# A minibinder against a cupin domain protein

The starting design was a helical, 63-residue minibinder modelled against the strands and loops of an (S)-ureidoglycine aminohydrolase cupin domain-containing protein. All structures and binding changes were computed, and none was confirmed by measurement.

Target: MAHFVRFDREDLPPPEMSAPSPEKVLAGDPRFTLWTLDADMDETRFAGYWASTPGTWRVSYDEWEYCTLVEGHAIVKEDGKEAVHLHPGDHFIFRPGYTGQWQVVEPVLKTFVVIMSAR

Starting design: DEEEEESEFNPEIYQYFLRIAEEIRRIYPKREALRILAEMERKEPDATARRYLRAAKLEVLFR

Predicted complex (target, then binder):
């Protein structure tokens, strides 16, 4: 069992394909690709790459998530707040309670780490 | 070509599993929903269905 896991775009496991629930889609037809690079046995910590094609959809975060944007251009807008543009090299966190929307302007690739509350 | 189902994303199959995951999340708190869906995933003998169930589980729980 390896104790070191490198985020390496040229050595990815098979992806999982998905999309937002249709009622959350505000524009376009965004399609997601997820590569799980690491997860604990209970999946309370979860990390990998995530990609999306252009589109806009509603999001709600119930857990802590750290992200880095690797490629593309996205706009995230928390309800009641100003939109934030995200570009390659940006690092950002979603905290539990975040509600708003994602807009993918140019296809994005991001890393993520999710930590679910133990309780 | 008879391998179309194995190699390509089928939105209708994904939607089927997405609705199951959404209903479980509606009934149960997030942690319990995760455990139920993970168990369903582990018990699923068909590799393709397992992948869709995993994708739906993760979408519902992580957005």
């Amino acid at each position: 069992m390896a104790h070191f896991v490198r985020f390496d775009r040229e050595d990815l496991p098979p992806p999982e394909m998905s999309a937002p629930s249709p009622e959350k889609v505000l524009a376009g037809d965004p399609r997601f690709t997820l590569w799980t690079l690491d997860a604990d046995m209970d999946e309370t910590r979860f990390a990998g790459y995530w990609a999306s094609t252009p589109g806009t959809w509603r999001v709600s975060y119930d857990e802590w998530e750290y992200c880095t944007l690797v490629e593309g251009h996205a706009i995230v807008k928390e309800d009641g707040k100003e939109a934030v543009h995200l570009h390659p090299g940006d690092h950002f966190i979603f905290r539990p309670g975040y509600t708003g929307q994602w807009q993918v302007v140019e296809p994005v690739l991001k890393t993520f780490v999710v930590i679910m509350s133990a309780r | 070509d008879e391998e179309e189902e194995e190699s390509e994303f089928n939105p209708e199959i994904y939607q089927y599993f997405l609705r199951i995951a959404e209903e479980i999340r509606r009934i149960y708190p997030k942690r319990e929903a995760l455990r139920i869906l993970a168990e369903m995933e582990r018990k699923e003998p068909d590799a393709t269905a397992r992948r869709y169930l995993r994708a739906a589980k993760l979408e519902v729980l992580f957005r």

Residues belong to the binder unless labelled as the target's. F9 and helix 2 lay along target M17–E23, while helix 3 met target D62, E63 and M116. Helix 4 and the following loop crossed the target's strands, where F62 rested on target F46 and V114.

## Helices 3 and 4 and the flanking loops

Candidate 1 combined R31→M and E59→V. R31 had hydrogen-bonded to the backbone of target S117 and A118, while E59 grazed target F32. The pair was predicted to be strongly detrimental. No reliable pose emerged, possibly because methionine cannot replace arginine's hydrogen bonds.

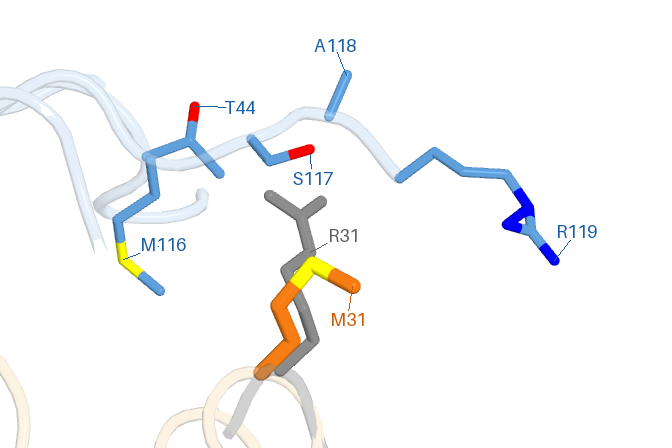
R31→M overlaid on the earlier pose near target M116–R119, with the old side chain gray, the new one orange and target residues blue. Throughout, dashed lines are the polar contacts of just the one model drawn; the text counts only contacts that most of the models share.

Candidate 2 introduced A38→K and R63→N. A38 had no stable contact, and R63 brushed target S60 and Y61. Computed binding was tighter, and this became the baseline. K38 hydrogen-bonded to the target M41 backbone and lay against target E43, although R19 lost its salt bridge to target E23. Lysine plausibly suited that acidic loop, but its contribution was not isolated.

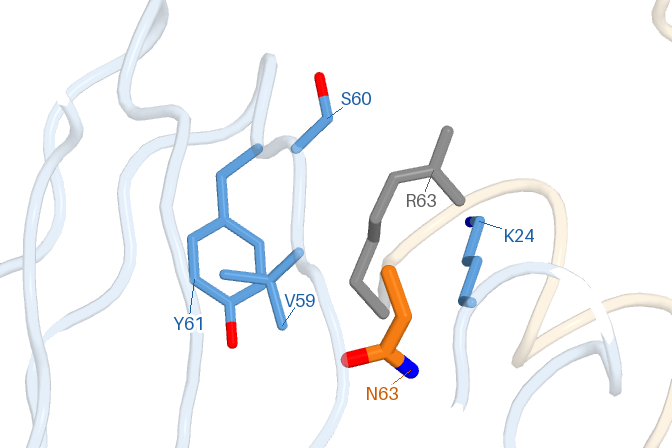
R63→N near target K24 and V59–Y61.

Candidate 3 carried L58→N and E59→L. L58 had rested on target L34 and F46, and E59 on target F32. The variant seemed, in the model, to bind less strongly than the baseline. N58 hydrogen-bonded to target E16 but left target F46, and lost packing may have outweighed the new bond in this setting.

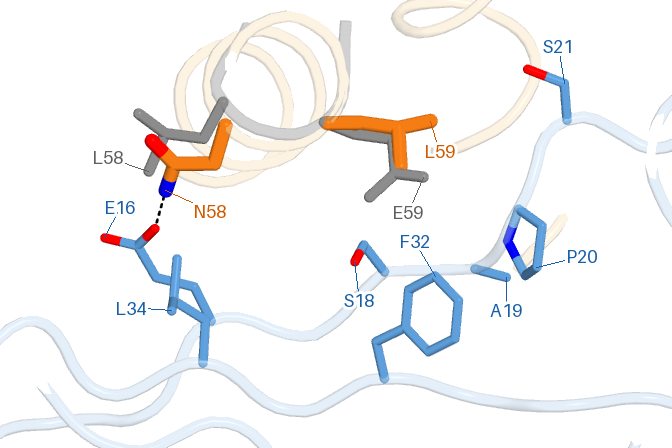
L58→N and E59→L near target E16, F32 and L34.

Candidate 4 comprised E6→R, F9→D and K38→R. F9 had covered target M17, S18 and R31, and K38 had met target M41 and E43. Prediction placed it far below the baseline. Its pose was uncertain, and replacing an aromatic ring with a small charged group was a likely cost.

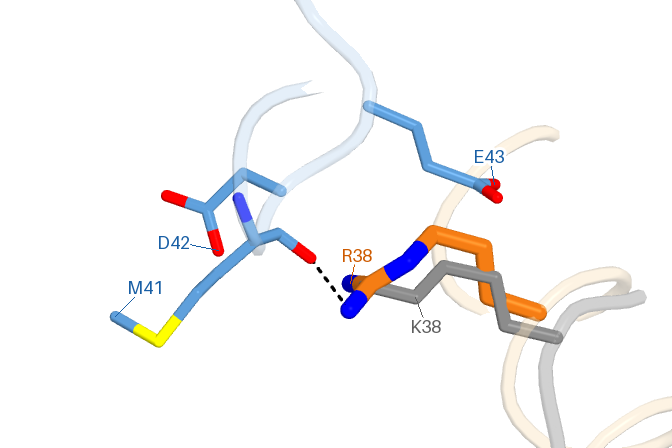
K38→R near target M41–E43.

Candidate 5 changed three aromatics: F9→Y, Y14→F and F62→V. F9 had touched target S18, Y14 target A19, and F62 target F46 and V114. Interaction was predicted to be disfavoured. Y9 lost target S18, F14 lacked the hydrogen bond to the target A19 backbone, and V62 scarcely reached the surface. Any of these losses could have contributed.

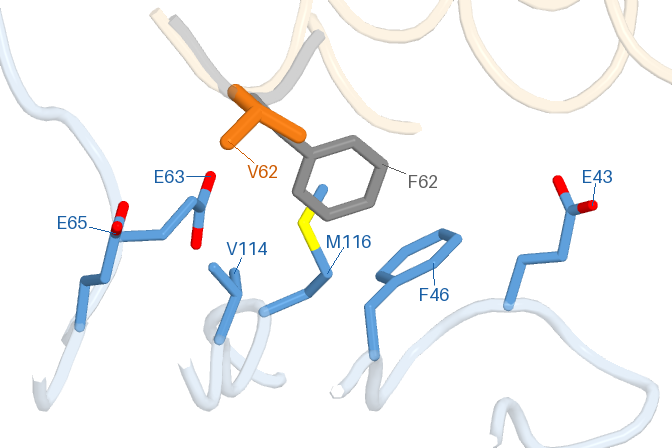
F62→V near target F46, V114 and M116.

Candidate 6 combined E6→M, E22→S, L34→R and E59→L. E22 had hydrogen-bonded to target S21, L34 had leaned on target E43 and M116, and E59 on target F32. The computed verdict was strongly detrimental. With no dependable pose, the cause remained open.

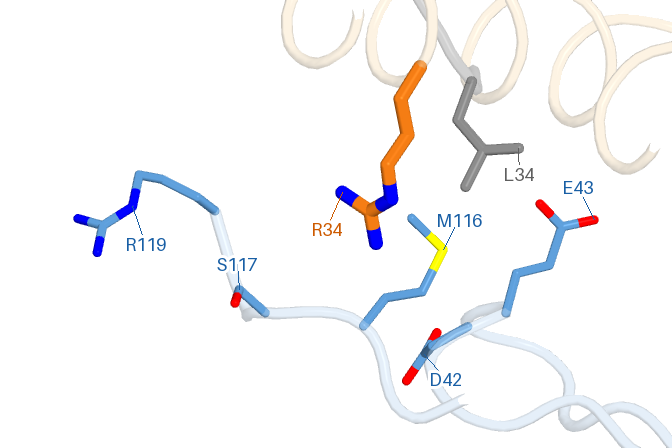
Binder L34→R near target D42, E43 and M116.

## Helices 2 and 4 and the target's strands

Candidate 7 introduced A21→V, E59→L, V60→L and L61→T. E59 had touched target F32 and L61 had skimmed target E63 and M116, while the others lacked stable contacts. Tighter binding was computed, making this the baseline. L59 kept target F32, T61 settled on target F46 and M116, and F62 gained target L34 and F112. A closer fit to these nonpolar strands probably outweighed the packing lost by helix 3.

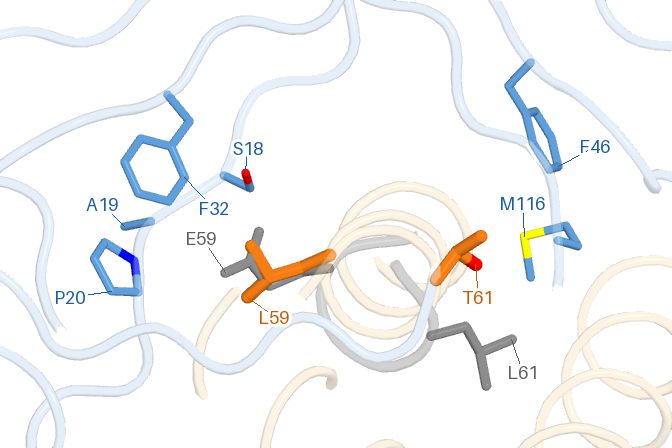
E59→L and L61→T near target F32, F46 and M116.

Candidate 8 carried E5→F, Y14→N and E22→N. Y14 and E22 had hydrogen-bonded to target A19 and S21, respectively. Modelled binding appeared far weaker than the baseline's. No clear pose formed, perhaps because asparagine lacks tyrosine's reach and packing surface.

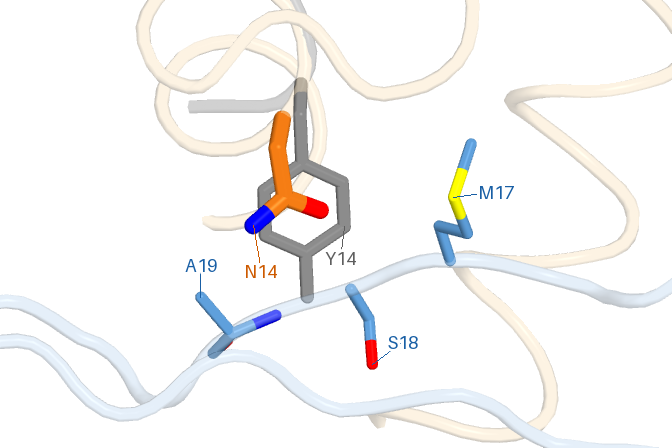
Y14→N overlaid on the earlier pose near target M17–A19.

Candidate 9 paired Q15→S with A55→K. Q15 had rested on target P22, and A55 had lightly touched target E16–S18. Prediction ranked it far below the baseline. It could not be placed reliably, and lysine may have been too long for the space beside that strand.

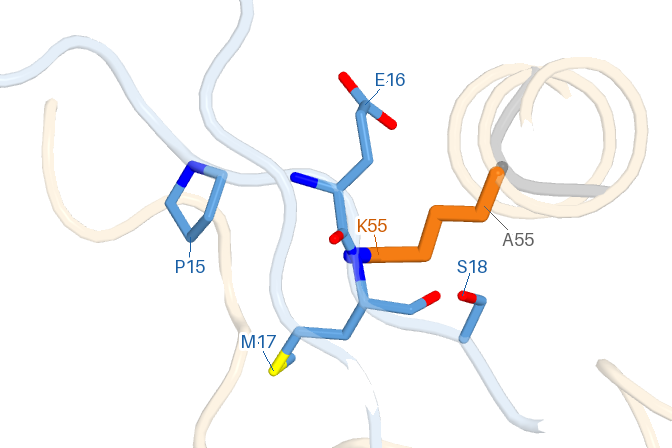
A55→K overlaid on the earlier pose near target P15–S18.

Candidate 10 combined Q15→R and K30→L. Q15 had touched target P22, and K30 had formed salt bridges with target D62 and E63. Interaction was expected to be less favourable. R15 retained target P22, while L30 lay on target M116. A new bridge from R25 to target D62 apparently did not compensate for those lost.

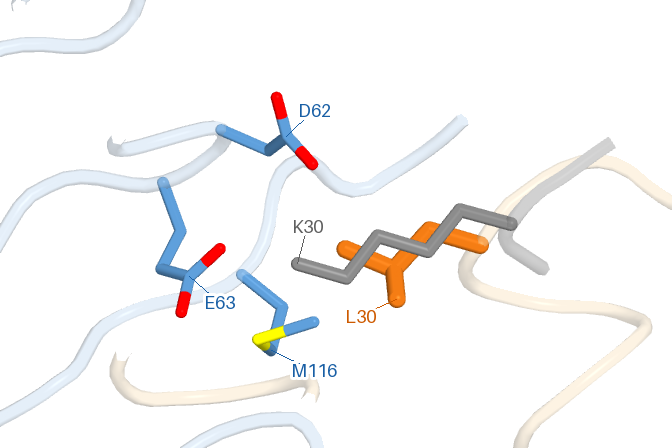
K30→L near target D62, E63 and M116.

Candidate 11 comprised Q15→N, A55→G and L58→N. Q15 had touched target P22, A55 had grazed target E16–S18, and L58 had rested on target E16 and L34. The set was predicted to be beneficial and became the baseline. N58 hydrogen-bonded to target E16, K38 bridged to target E43, and F9 and L59 gained target A19 and P20, respectively. Unlike in candidate 3, L58 had no contact with target F46 to lose, which may have made asparagine less costly.

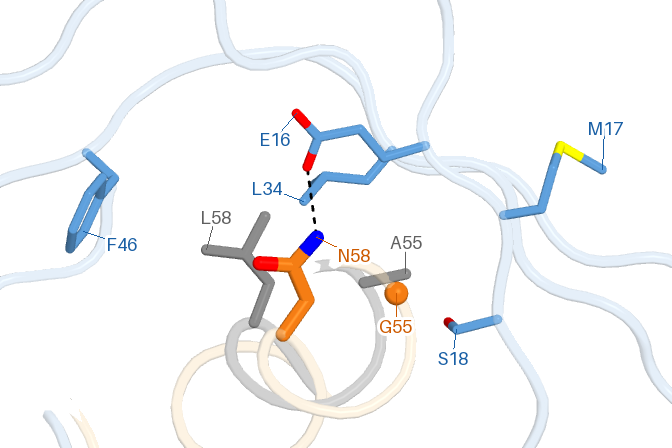
L58→N and A55→G near target E16–S18 and L34.

## Helix 3, the C-terminal loop and the aromatic contacts

Candidate 12 introduced P29→N, K30→Y, R54→H and G55→Y. K30 had bridged target D62 and E63, R54 had touched target E16, and the others made only glancing contacts. Computed binding was weaker. Y30 hydrogen-bonded to the target E43 backbone, and H54 and Y55 engaged target E16. These contacts probably failed to offset the lost salt bridges and L59's separation from target P20 and F32.

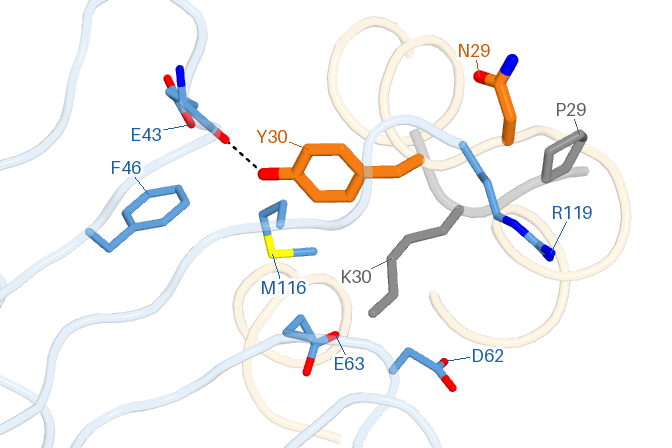
K30→Y and P29→N near target E43, D62, E63 and R119.

Candidate 13 carried S7→W, L18→Y, L59→F and F62→Y. L18 had touched target S21, L59 target A19, P20 and F32, and F62 the hydrophobic patch of target L34, F46, F112 and V114. The model suggested much weaker binding than the baseline's. No pose was well defined, and the larger side chains may have crowded the interface.

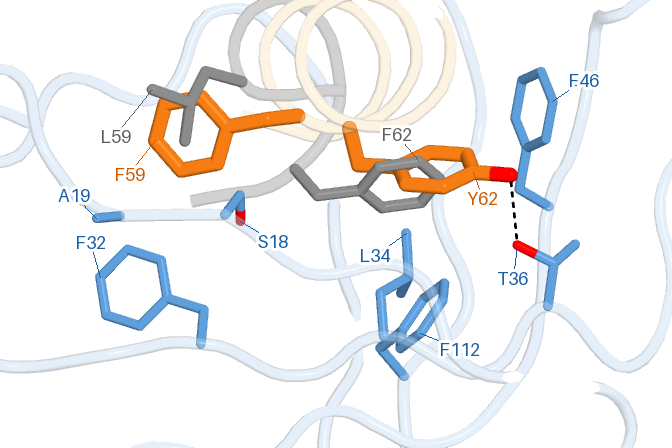
F62→Y and L59→F near target F32, L34, F46 and F112.

Candidate 14 combined K30→Y, R31→H and N63→Y. K30 had paired with target D62 and E63, R31 had touched target R119, and N63 had hydrogen-bonded to the target S60 backbone. Prediction put it far below the baseline. Y30 and H31 hydrogen-bonded to target E43 and T44, respectively, but Y63 only brushed target Y61. The lost polar contacts and reduced packing by L59 and F62 likely dominated.

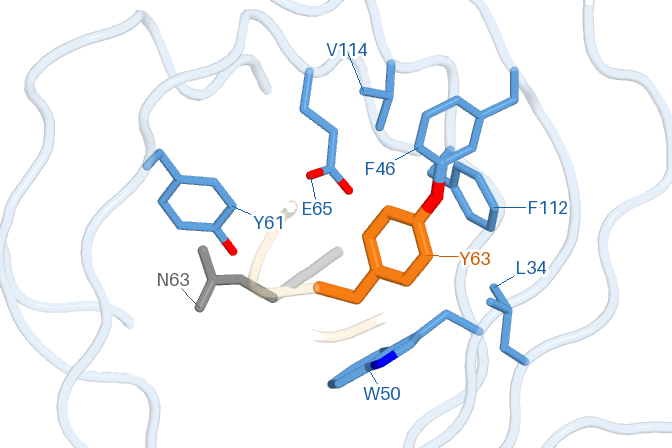
N63→Y near target F46, W50 and Y61.

Candidate 15 comprised F9→R, K30→T, L59→I and N63→L. In that order, the old residues had contacted target M17–A19 and R31, target D62 and E63, target F32, and target V59–Y61. Interaction was predicted to be strongly disfavoured. No credible pose remained, plausibly because several separate anchors changed at once.

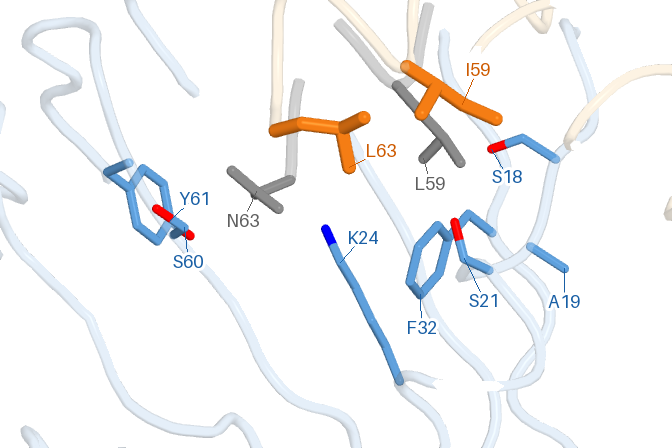
N63→L and L59→I overlaid on the earlier pose near target F32, S60 and Y61.

Candidate 16 introduced F9→E, L59→I and N63→H. F9 had covered target M17–A19, L59 target P20 and F32, and N63 target V59–Y61. The computed effect was strongly detrimental. E9 formed a salt bridge with target R31, and H63 hydrogen-bonded to target W57 and E63. These polar gains apparently could not replace the packing lost at positions 9 and 59.

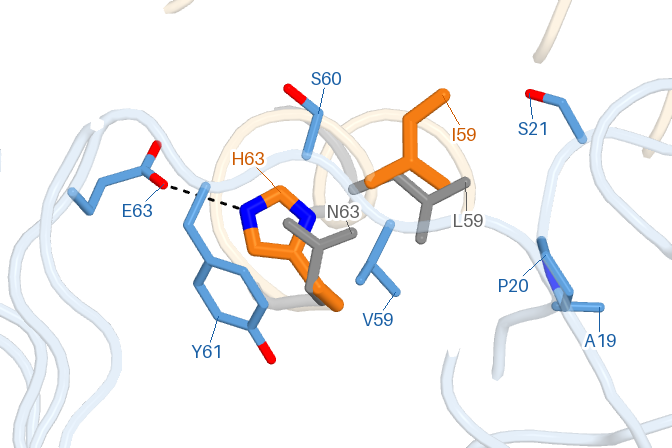
N63→H and L59→I near target A19, P20, Y61 and E63.

Candidate 17 carried R25→K, K38→Q and F62→N. R25 had no stable partner, K38 had bridged to target E43, and F62 had covered the target's hydrophobic patch. Far weaker binding was computed. The pose was unresolved, but asparagine probably suited the patch poorly, and glutamine could not keep the salt bridge.

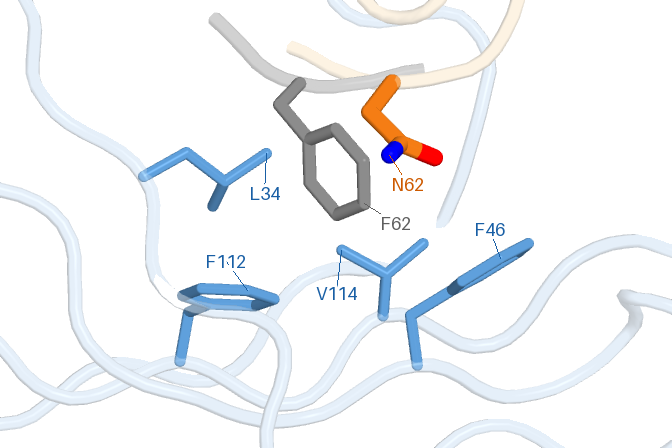
F62→N near target L34, F46, F112 and V114.

Candidate 18 combined L18→K, K38→G, F62→L and N63→M. The old residues had touched target S21, E43, F46 and Y61, respectively, among others. The variant appeared in the model to bind far less strongly than the baseline. It had no reliable placement, so the smaller side chain at position 62 was only one possible cause.

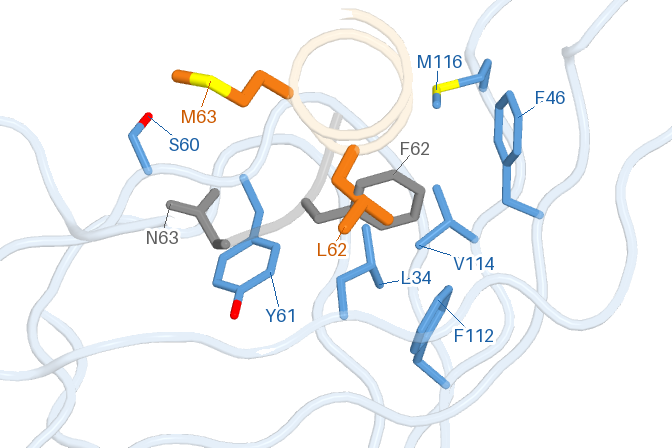
F62→L and N63→M near target F46, Y61, F112 and V114.

Candidate 19 comprised Y14→K, E22→H and K30→Y. Y14 and E22 had hydrogen-bonded to target A19 and S21, and K30 had bridged target D62 and E63. Its predicted rank fell far below the baseline. No settled pose emerged, possibly reflecting disrupted contacts on both helices.

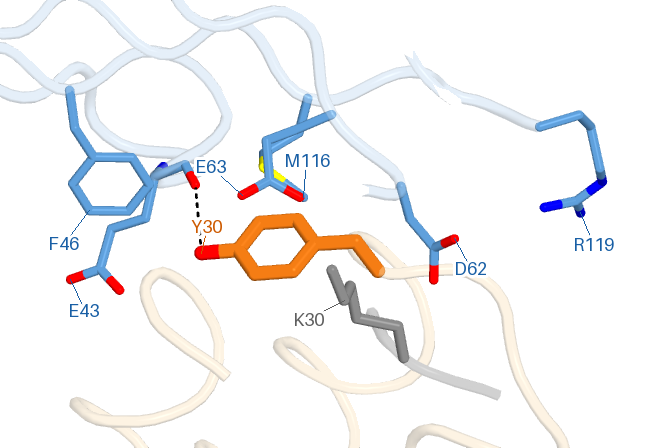
K30→Y near target E43, D62, E63 and M116.

## The whole interface

Candidate 11 was the best design, with predicted binding far better than the start's. It carried A38→K and R63→N from candidate 2, A21→V, E59→L, V60→L and L61→T from candidate 7, and its own Q15→N, A55→G and L58→N.

Final design: DEEEEESEFNPEIYNYFLRIVEEIRRIYPKREALRILKEMERKEPDATARRYLRGAKNLLTFN

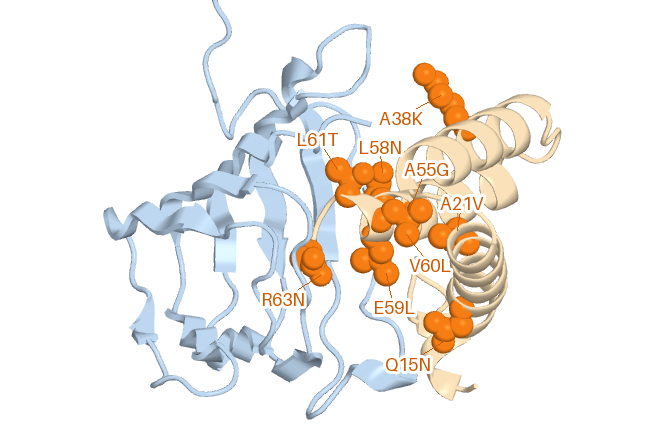
The final complex, with the target pale blue, the binder pale orange and side chains that differ from the start as orange spheres.

Because substitutions always came in groups, preferences at single positions remained inferences. The predictions favoured a largely nonpolar centre, with phenylalanine at 62 on target L34, F46, F112 and V114, threonine at 61 beside it, and leucine at 59 on target P20 and F32. Along target E16–S21, they favoured aromatic F9 and Y14, aliphatic L18, a small residue at 55, and hydrogen bonds from Y14, E22 and, depending on its neighbours, N58.

At the edges, the predictions favoured lysines at 30 and 38 facing target D62, E63 and E43, and asparagine at 63 against the target S60 backbone. They disfavoured designs that put charge at 9 or 14, added bulk at 55, removed the positive charge at 30, or replaced F62, even with a similar residue. New polar contacts generally did not make up for lost hydrophobic packing.